User: The target is the signal transduction histidine-protein kinase BarA.

Target sequence: MTKKRVLIIDDDARNIFALSATLRARSFECVSCLSAEEALKILSTDDAIDAILIDMMMPDIDGYEAIPMIKKIPLREQTYIVSVTAQAMMGDREKCLEAGADDYISKPVDVDKLLDSLRNI

Starting nanobody, numbered sequentially: QVQLVESGGGLVQSGDSLRLSCTASGRTSSIIGMGWYRQAPGKRRELVADIFIHGITIYADSVKGRFTISRDNTKDTVYLQMNSLKPEDTAVYYCNALRGRSGREYWGKGTQVTVSS

Co-folded model of the target and the binder:
Amino acid sequence: MTKKRVLIIDDDARNIFALSATLRARSFECVSCLSAEEALKILSTDDAIDAILIDMMMPDIDGYEAIPMIKKIPLREQTYIVSVTAQAMMGDREKCLEAGADDYISKPVDVDKLLDSLRNI
Amino acid sequence: QVQLVESGGGLVQSGDSLRLSCTASGRTSSIIGMGWYRQAPGKRRELVADIFIHGITIYADSVKGRFTISRDNTKDTVYLQMNSLKPEDTAVYYCNALRGRSGREYWGKGTQVTVSS
Repeated sequence: MTKKRVLIIDDDARNIFALSATLRARSFECVSCLSAEEALKILSTDDAIDAILIDMMMPDIDGYEAIPMIKKIPLREQTYIVSVTAQAMMGDREKCLEAGADDYISKPVDVDKLLDSLRNI
Repeated sequence: QVQLVESGGGLVQSGDSLRLSCTASGRTSSIIGMGWYRQAPGKRRELVADIFIHGITIYADSVKGRFTISRDNTKDTVYLQMNSLKPEDTAVYYCNALRGRSGREYWGKGTQVTVSS
């Protein structure tokens, strides 16, 4: 069985390292990038990406702009997207879902909630 | 809201060029991308090209190298330069605009492009 591949989009390498370590320990493959622009380049290829974890607060192109752009890429309309954002406040989840995210996880990332979000990809 | 008006369609010969334009009006400040889709008879609507506010462009494989999307300095008008046209490019071309944050899309009424052999 082929491992599921997760693209991690976050402008902080420490967050990428932590998420990558967590996911690799659970038999996921990880691809990572430091910006939405870099992510759009990766996603415009034929690379197999089963899910996307995207930090909502990034410079230049934030997650709220990036998610609709990703959904416009051929073959990416149905790619599973999990928003990762600071603090679970009322309204933040709804904004992520309105932008097109399939799920939402607040920081600091709870490993059990992350794995639960990814169980059906 | 946002209204989109296309122009520039027509009947041309295979190998010719054509330039489409689309002008947006209304509440355009939150539009993060504009582009073109096309629909041939009996086929589904498909992406042709998009240009986003940060200059990032996306093209369908079938038009790469022949079509170029651009926008004017005001960002309310986008153009599709279509070179080396083929009969397979015959379709109604629709302008599309993408609103940030919500992902809402707006559509023009379309302009016909017909390429005869």

The structures and binding effects discussed here, however plausible, are computed rather than measured.

The first candidate combines I56Y and E105Y. The binder's Ile56, in CDR2, rests against the target's Leu40, and its Glu105, in CDR3, forms a salt bridge with the target's Lys72. What happens?

Expert: The candidate is predicted to bind more weakly than the starting design, which remains the current lead. It has no reliable placement on the target, so its contacts are unknown. Added bulk or the lost charge could be responsible, but the two mutations cannot be separated.

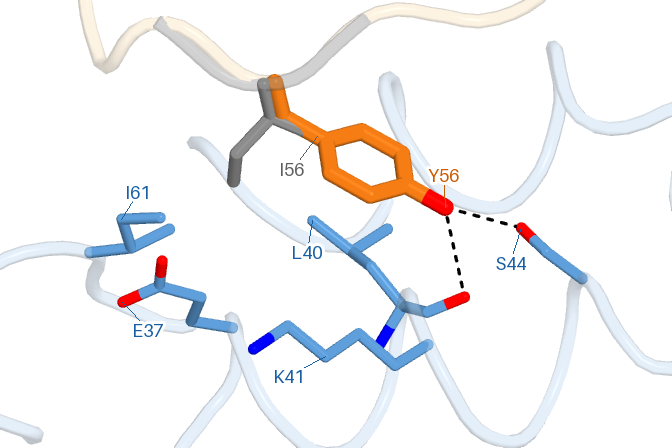
I56Y near the target's Glu37, Leu40, Lys41, Ser44 and Ile61, with the old side chain gray, the new one orange and target residues blue. These views use one predicted model apiece and draw its polar contacts as dashes; only those that persist from model to model count as bonds in the text.

User: What about L98F with R101Y, both in CDR3? Leu98 contacts the target's Pro68 and Lys72. Arg101 forms a salt bridge with the target's Asp62, lies against Tyr64, and makes backbone-to-backbone hydrogen bonds with Tyr64 and Ala99.

Expert: Predicted binding is reduced, and the binder's position is again uncertain. Two large rings may be hard to accommodate in this loop, though either could be the cause.

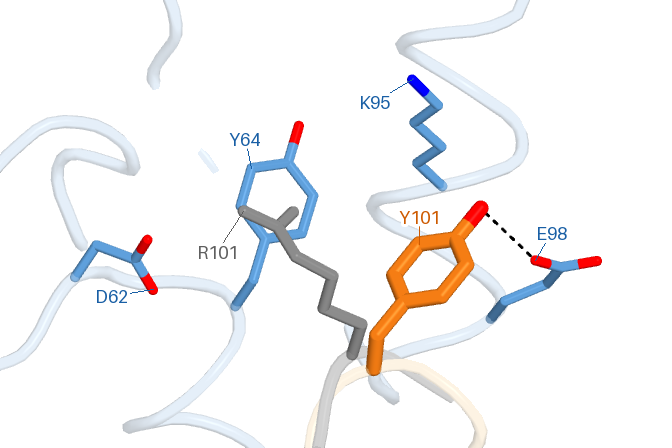
R101Y beside the target's Asp62, Tyr64, Lys95 and Glu98.

User: Suppose I56W is paired with R101V, altering the side chains that meet the target's Leu40, Asp62 and Tyr64?

Expert: That ranks lower, with no dependable binding arrangement. Tryptophan may be too large at 56, or β-branched valine may disturb the backbone at 101. The pair does not tell us which.

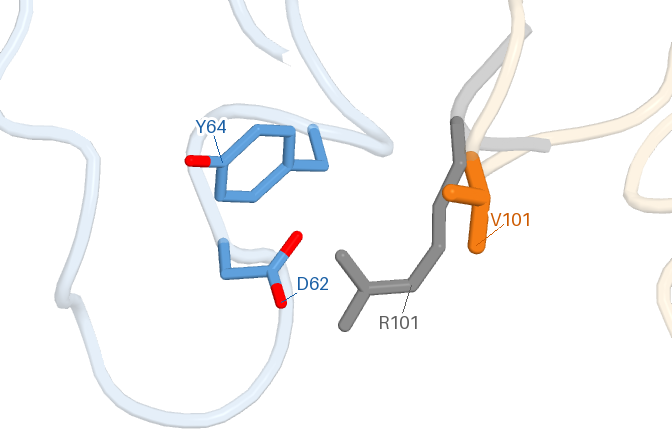
R101V with the target's Asp62 and Tyr64.

User: And R101H alone, replacing the arginine that reaches the target's Asp62 and Tyr64?

Expert: It is predicted to bind more tightly and becomes the current lead. His101 gives up the salt bridge but keeps the contact with the target's Tyr64 and both backbone hydrogen bonds. The charge pair therefore seems dispensable, and a compact ring may settle against Tyr64 at less cost than a long, flexible arginine.

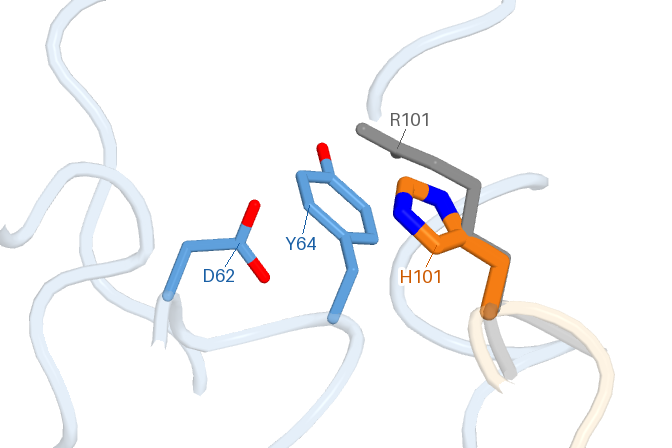
R101H with the target's Asp62 and Tyr64.

User: Next door in CDR3, Ser102 sits against the target's Glu98. How does S102A fare?

Expert: The mutation is computed to be unfavorable. Ala102 only grazes Glu98, and the binder's His101 loses its backbone hydrogen bond to the target's Tyr64. The serine hydroxyl may help hold this stretch of loop in position.

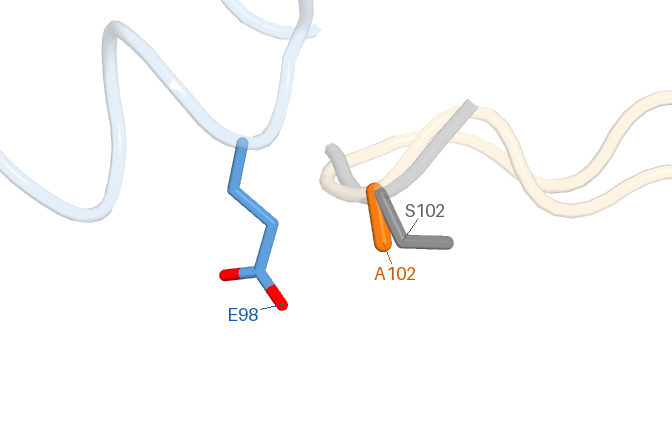
S102A next to the target's Glu98.

User: In CDR2, Phe52 lies against the target's Met69 and Lys72. What does F52V do?

Expert: Predicted binding is sharply reduced, and no trustworthy complex emerges. Valine is hydrophobic too, but it probably cannot cover the methionine and the lysine's carbon chain as a broad ring can.

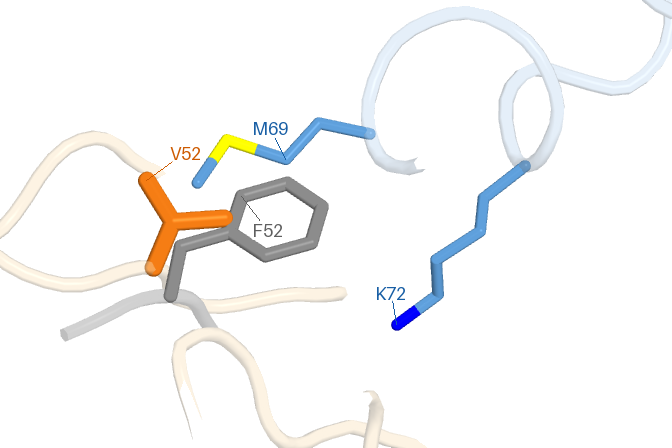
F52V with the target's Met69 and Lys72.

User: Gly103, in CDR3, only brushes the target's Pro68. What if it gains a side chain through G103I?

Expert: The candidate ranks below the current lead. Ile103 does reach the target's Ala99 and Gly100, but added contact is not enough. The loop may need a backbone shape that glycine adopts more easily.

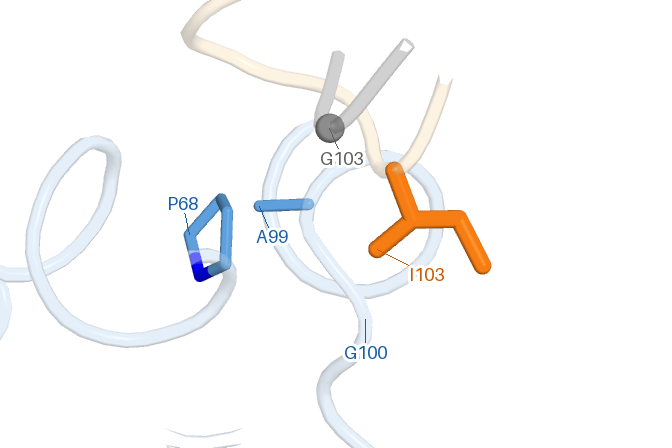
G103I among the target's Pro68, Ala99 and Gly100.

User: Consider I58A with L98F. Ile58, in CDR2, touches the target's Ile73, while Leu98 meets its Pro68 and Lys72.

Expert: Together they are predicted to impair binding severely, leaving the binder without a well-defined position. Alanine may remove a useful hydrophobic contact, and phenylalanine may crowd its site. Both candidates carrying L98F have ranked lower, but neither isolates it.

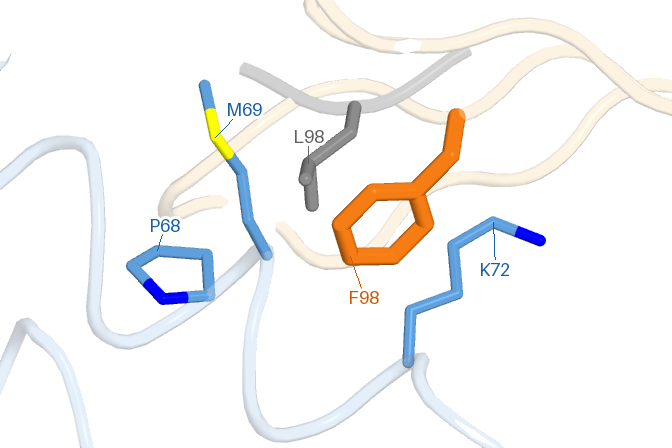
L98F with the target's Pro68, Met69 and Lys72.

User: In the current lead, His54 of CDR2 contacts the target's Ile61. What about H54R?

Expert: Predicted binding is improved, and this candidate takes over as the current lead. Arg54 lies along the target's Asp60 and Ile61 and hydrogen-bonds to the Asp60 backbone. The binder's Ile58 also gains contact with the target's Lys72. Arginine plausibly suits this loop because it offers a carbon chain for the isoleucine and a positive tip for the acidic surroundings.

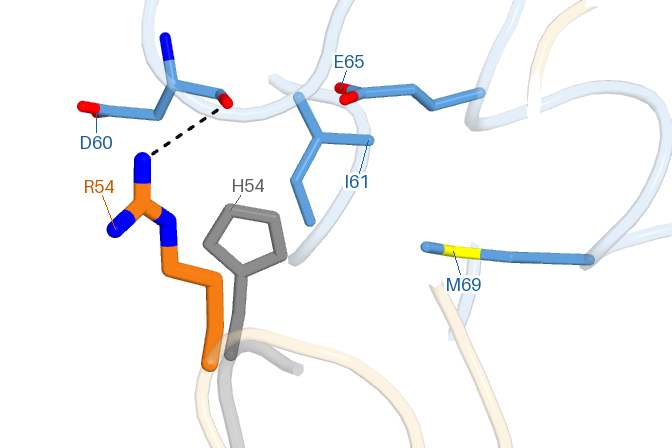
H54R near the target's Asp60, Ile61, Glu65 and Met69.

User: Its neighbor Ile53 leans on the target's Met69. How does I53N compare?

Expert: It is predicted to bind more weakly. Asn53 makes no lasting contact with the target, and the binder's Ile58 loses touch with Lys72. A polar amide is probably a poor partner for methionine.

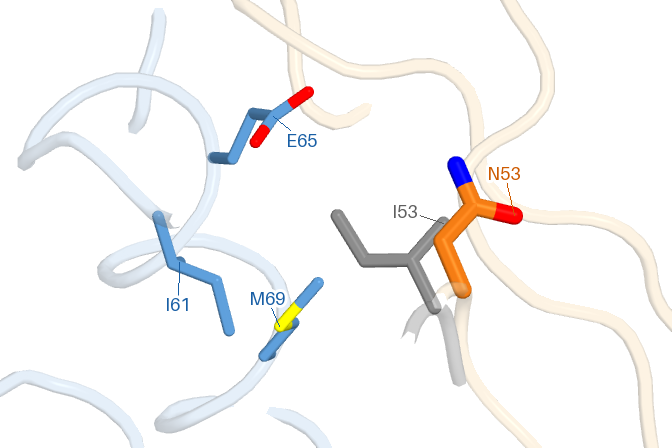
I53N beside the target's Ile61, Glu65 and Met69.

User: And I53F, in place of that same isoleucine against the target's Met69?

Expert: That ranks far lower. Phe53 also fails to hold a target contact, and the binder's Ile58 again loses Lys72, although Arg54 picks up a salt bridge with the target's Glu65. Taken with the asparagine result, this suggests that position 53 needs isoleucine's shape as well as its hydrophobicity.

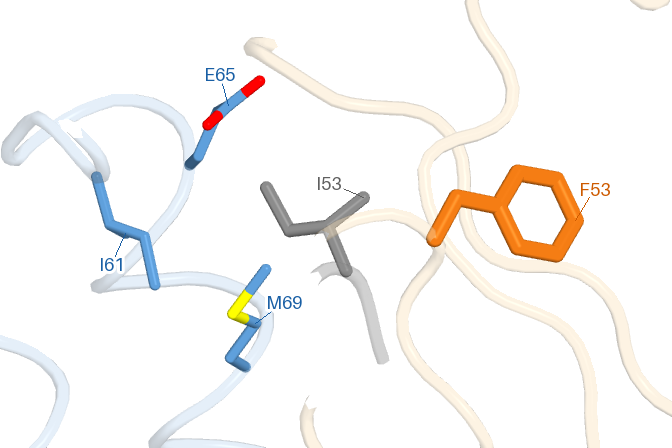
I53F beside the target's Ile61, Glu65 and Met69.

User: Leu98 now rests on the target's Pro68. What does its isomer do, in L98I?

Expert: L98I is predicted to impair binding. Ile98 touches the target's Pro68 and Lys72, and the binder's Ile32 gains Pro68, while Ile58 loses Lys72. These contacts do not explain the decline, though branching closer to the backbone may fit less comfortably.

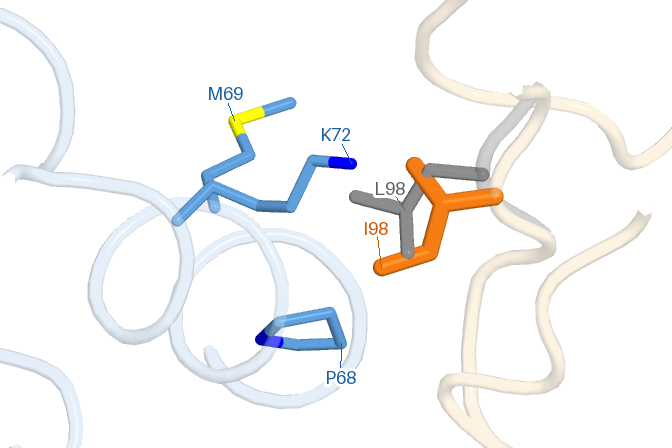
L98I with the target's Pro68, Met69 and Lys72.

User: What about E105I, which replaces the glutamate paired with the target's Lys72?

Expert: Predicted binding is essentially unchanged, and the current lead stays. Ile105 has no persistent target contact. The binder's Tyr37 and Ile58 lose their interactions with Lys72, and Arg54 loses its hydrogen bond to the target's Asp60, while Leu98 gains the target's Met69. The salt bridge may be redundant because the binder's Asp50 also pairs with Lys72.

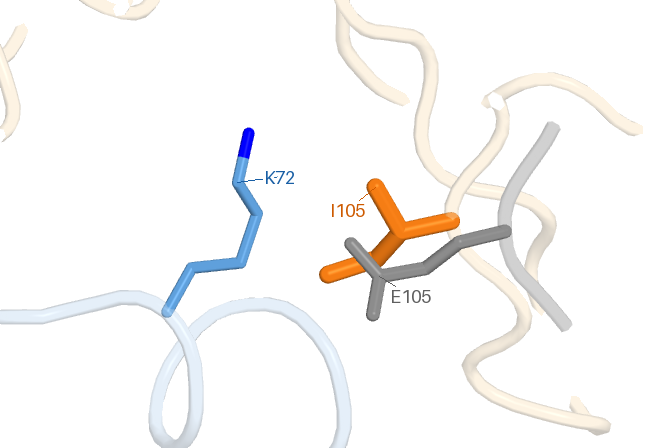
E105I and the target's Lys72.

User: Ile58 contacts the target's Lys72 and Ile73. What happens with I58L?

Expert: This mutation is computed to be favorable and is carried forward in the current lead. Leu58 touches only Ile73, so the gain is not a matter of more contacts. Leucine may simply fit that side chain better. It also suggests that losing the contact between position 58 and Lys72 was not what held earlier candidates back.

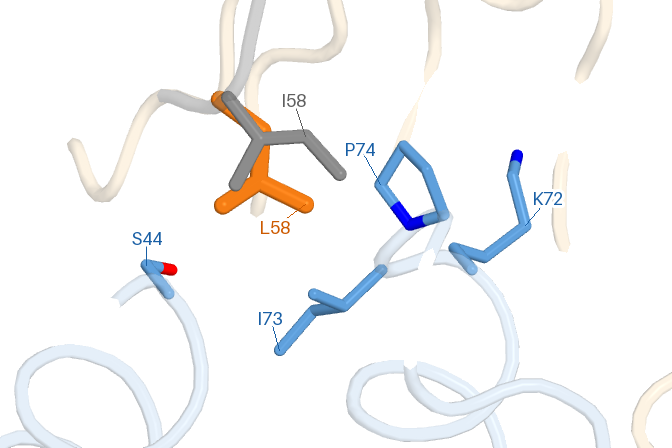
I58L near the target's Ser44, Lys72, Ile73 and Pro74.

User: F52Y adds a hydroxyl to the ring lying against the target's Met69 and Lys72. What is the effect?

Expert: The candidate is predicted to bind much more weakly. Tyr52 keeps Met69 but not Lys72, and the binder's Glu105 loses its salt bridge to that lysine. Since removing that bridge was tolerated earlier, the likelier problem is a hydroxyl with too little room or no polar partner.

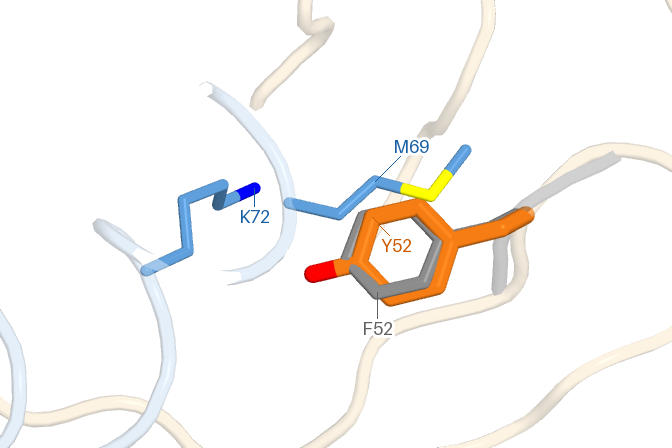
F52Y with the target's Met69 and Lys72.

User: With Leu58 in place, Leu98 contacts the target's Pro68, Met69 and Lys72. How does L98I do in this setting?

Expert: It ranks lower here too. Ile98 keeps Pro68 and Lys72 but misses Met69. The same outcome in two backgrounds suggests that leucine's shape suits this site better.

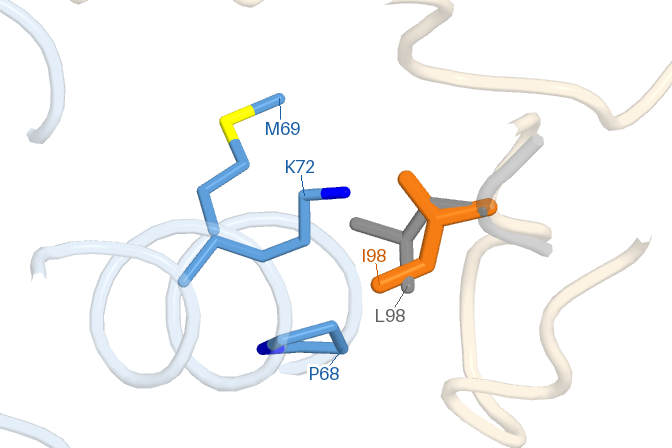
L98I in the Leu58 background, with the target's Pro68, Met69 and Lys72.

User: What about T28L with S102T? Thr28, in CDR1, has no regular contact with the target, and Ser102 now only skims its Glu98.

Expert: The pair is predicted to improve binding, and both mutations join the current lead. Leu28 still makes no consistent contact, while Thr102 sits more fully against Glu98. Threonine keeps the hydroxyl that alanine lacked and adds a methyl group, which could explain the gain, but a contribution from Leu28 cannot be excluded.

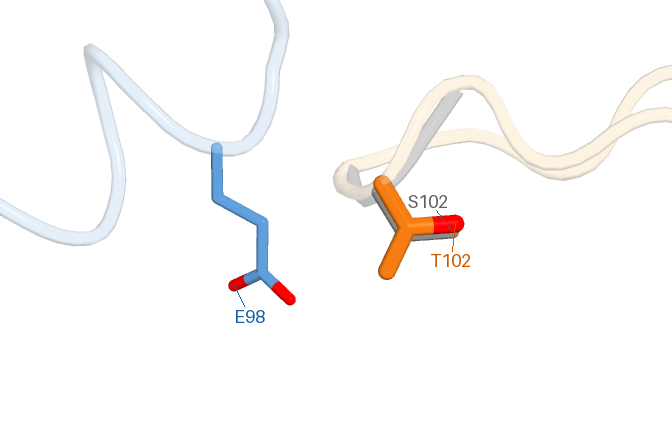
S102T next to the target's Glu98.

User: In this lead, Phe52 rests on the target's Met69. What does F52G do?

Expert: Predicted binding falls steeply, and the complex cannot be modelled with confidence. Removing the side chain probably leaves a gap over Met69 and loosens CDR2. Together with valine and tyrosine, it points to a close fit around phenylalanine.

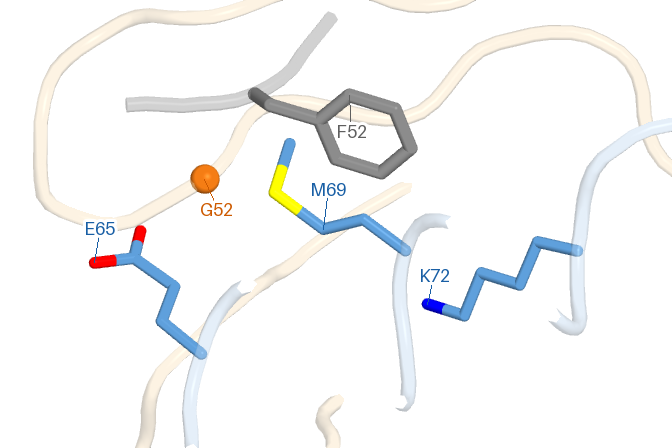
F52G near the target's Glu65, Met69 and Lys72.

User: Which design is best overall, and what does this target want from a binder?

Expert: The best design carries T28L, H54R, I58L, R101H and S102T. It ranks far above the starting nanobody, and its interface is predicted with confidence.

Its sequence is: QVQLVESGGGLVQSGDSLRLSCTASGRLSSIIGMGWYRQAPGKRRELVADIFIRGITLYADSVKGRFTISRDNTKDTVYLQMNSLKPEDTAVYYCNALRGHTGREYWGKGTQVTVSS

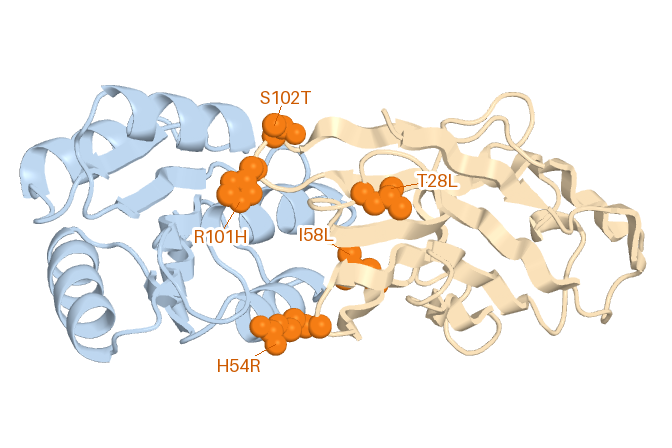
The whole final complex, with the target pale blue, the binder pale orange and the side chains that differ from the start as orange spheres.

The predictions favor closely fitted hydrophobic side chains around the target's helical Pro68 and Met69. The binder's Phe52, Ile53 and Leu98 all meet Met69, as does the unvaried Ile32. Nearby, Leu58 suits the target's Ile73, Leu47 rests on its Pro74, and Ile56 contacts its Glu37, Leu40 and Ile61.

The target's Lys72 is held by salt bridges from the binder's Asp50 and Glu105, a hydrogen bond from Asn96 and contact with Tyr37. Of these, only Glu105 was varied, and it appears replaceable. Arginine is favored at 54, where it finally forms a salt bridge with the target's Asp60. In CDR3, the predictions favor histidine at 101, with backbone hydrogen bonds to the target's Tyr64 and Ala99, and a small hydroxyl-bearing residue at 102 against its Glu98.

They argue against shrinking Phe52 or adding a hydroxyl to it, asparagine or phenylalanine at 53, alanine at 102, and isoleucine at 98 or 103. Large aromatics at 56 and 98 are also suspect, though they appeared only alongside other mutations. Overall, the predictions favor side-chain fit over simply adding contacts or salt bridges.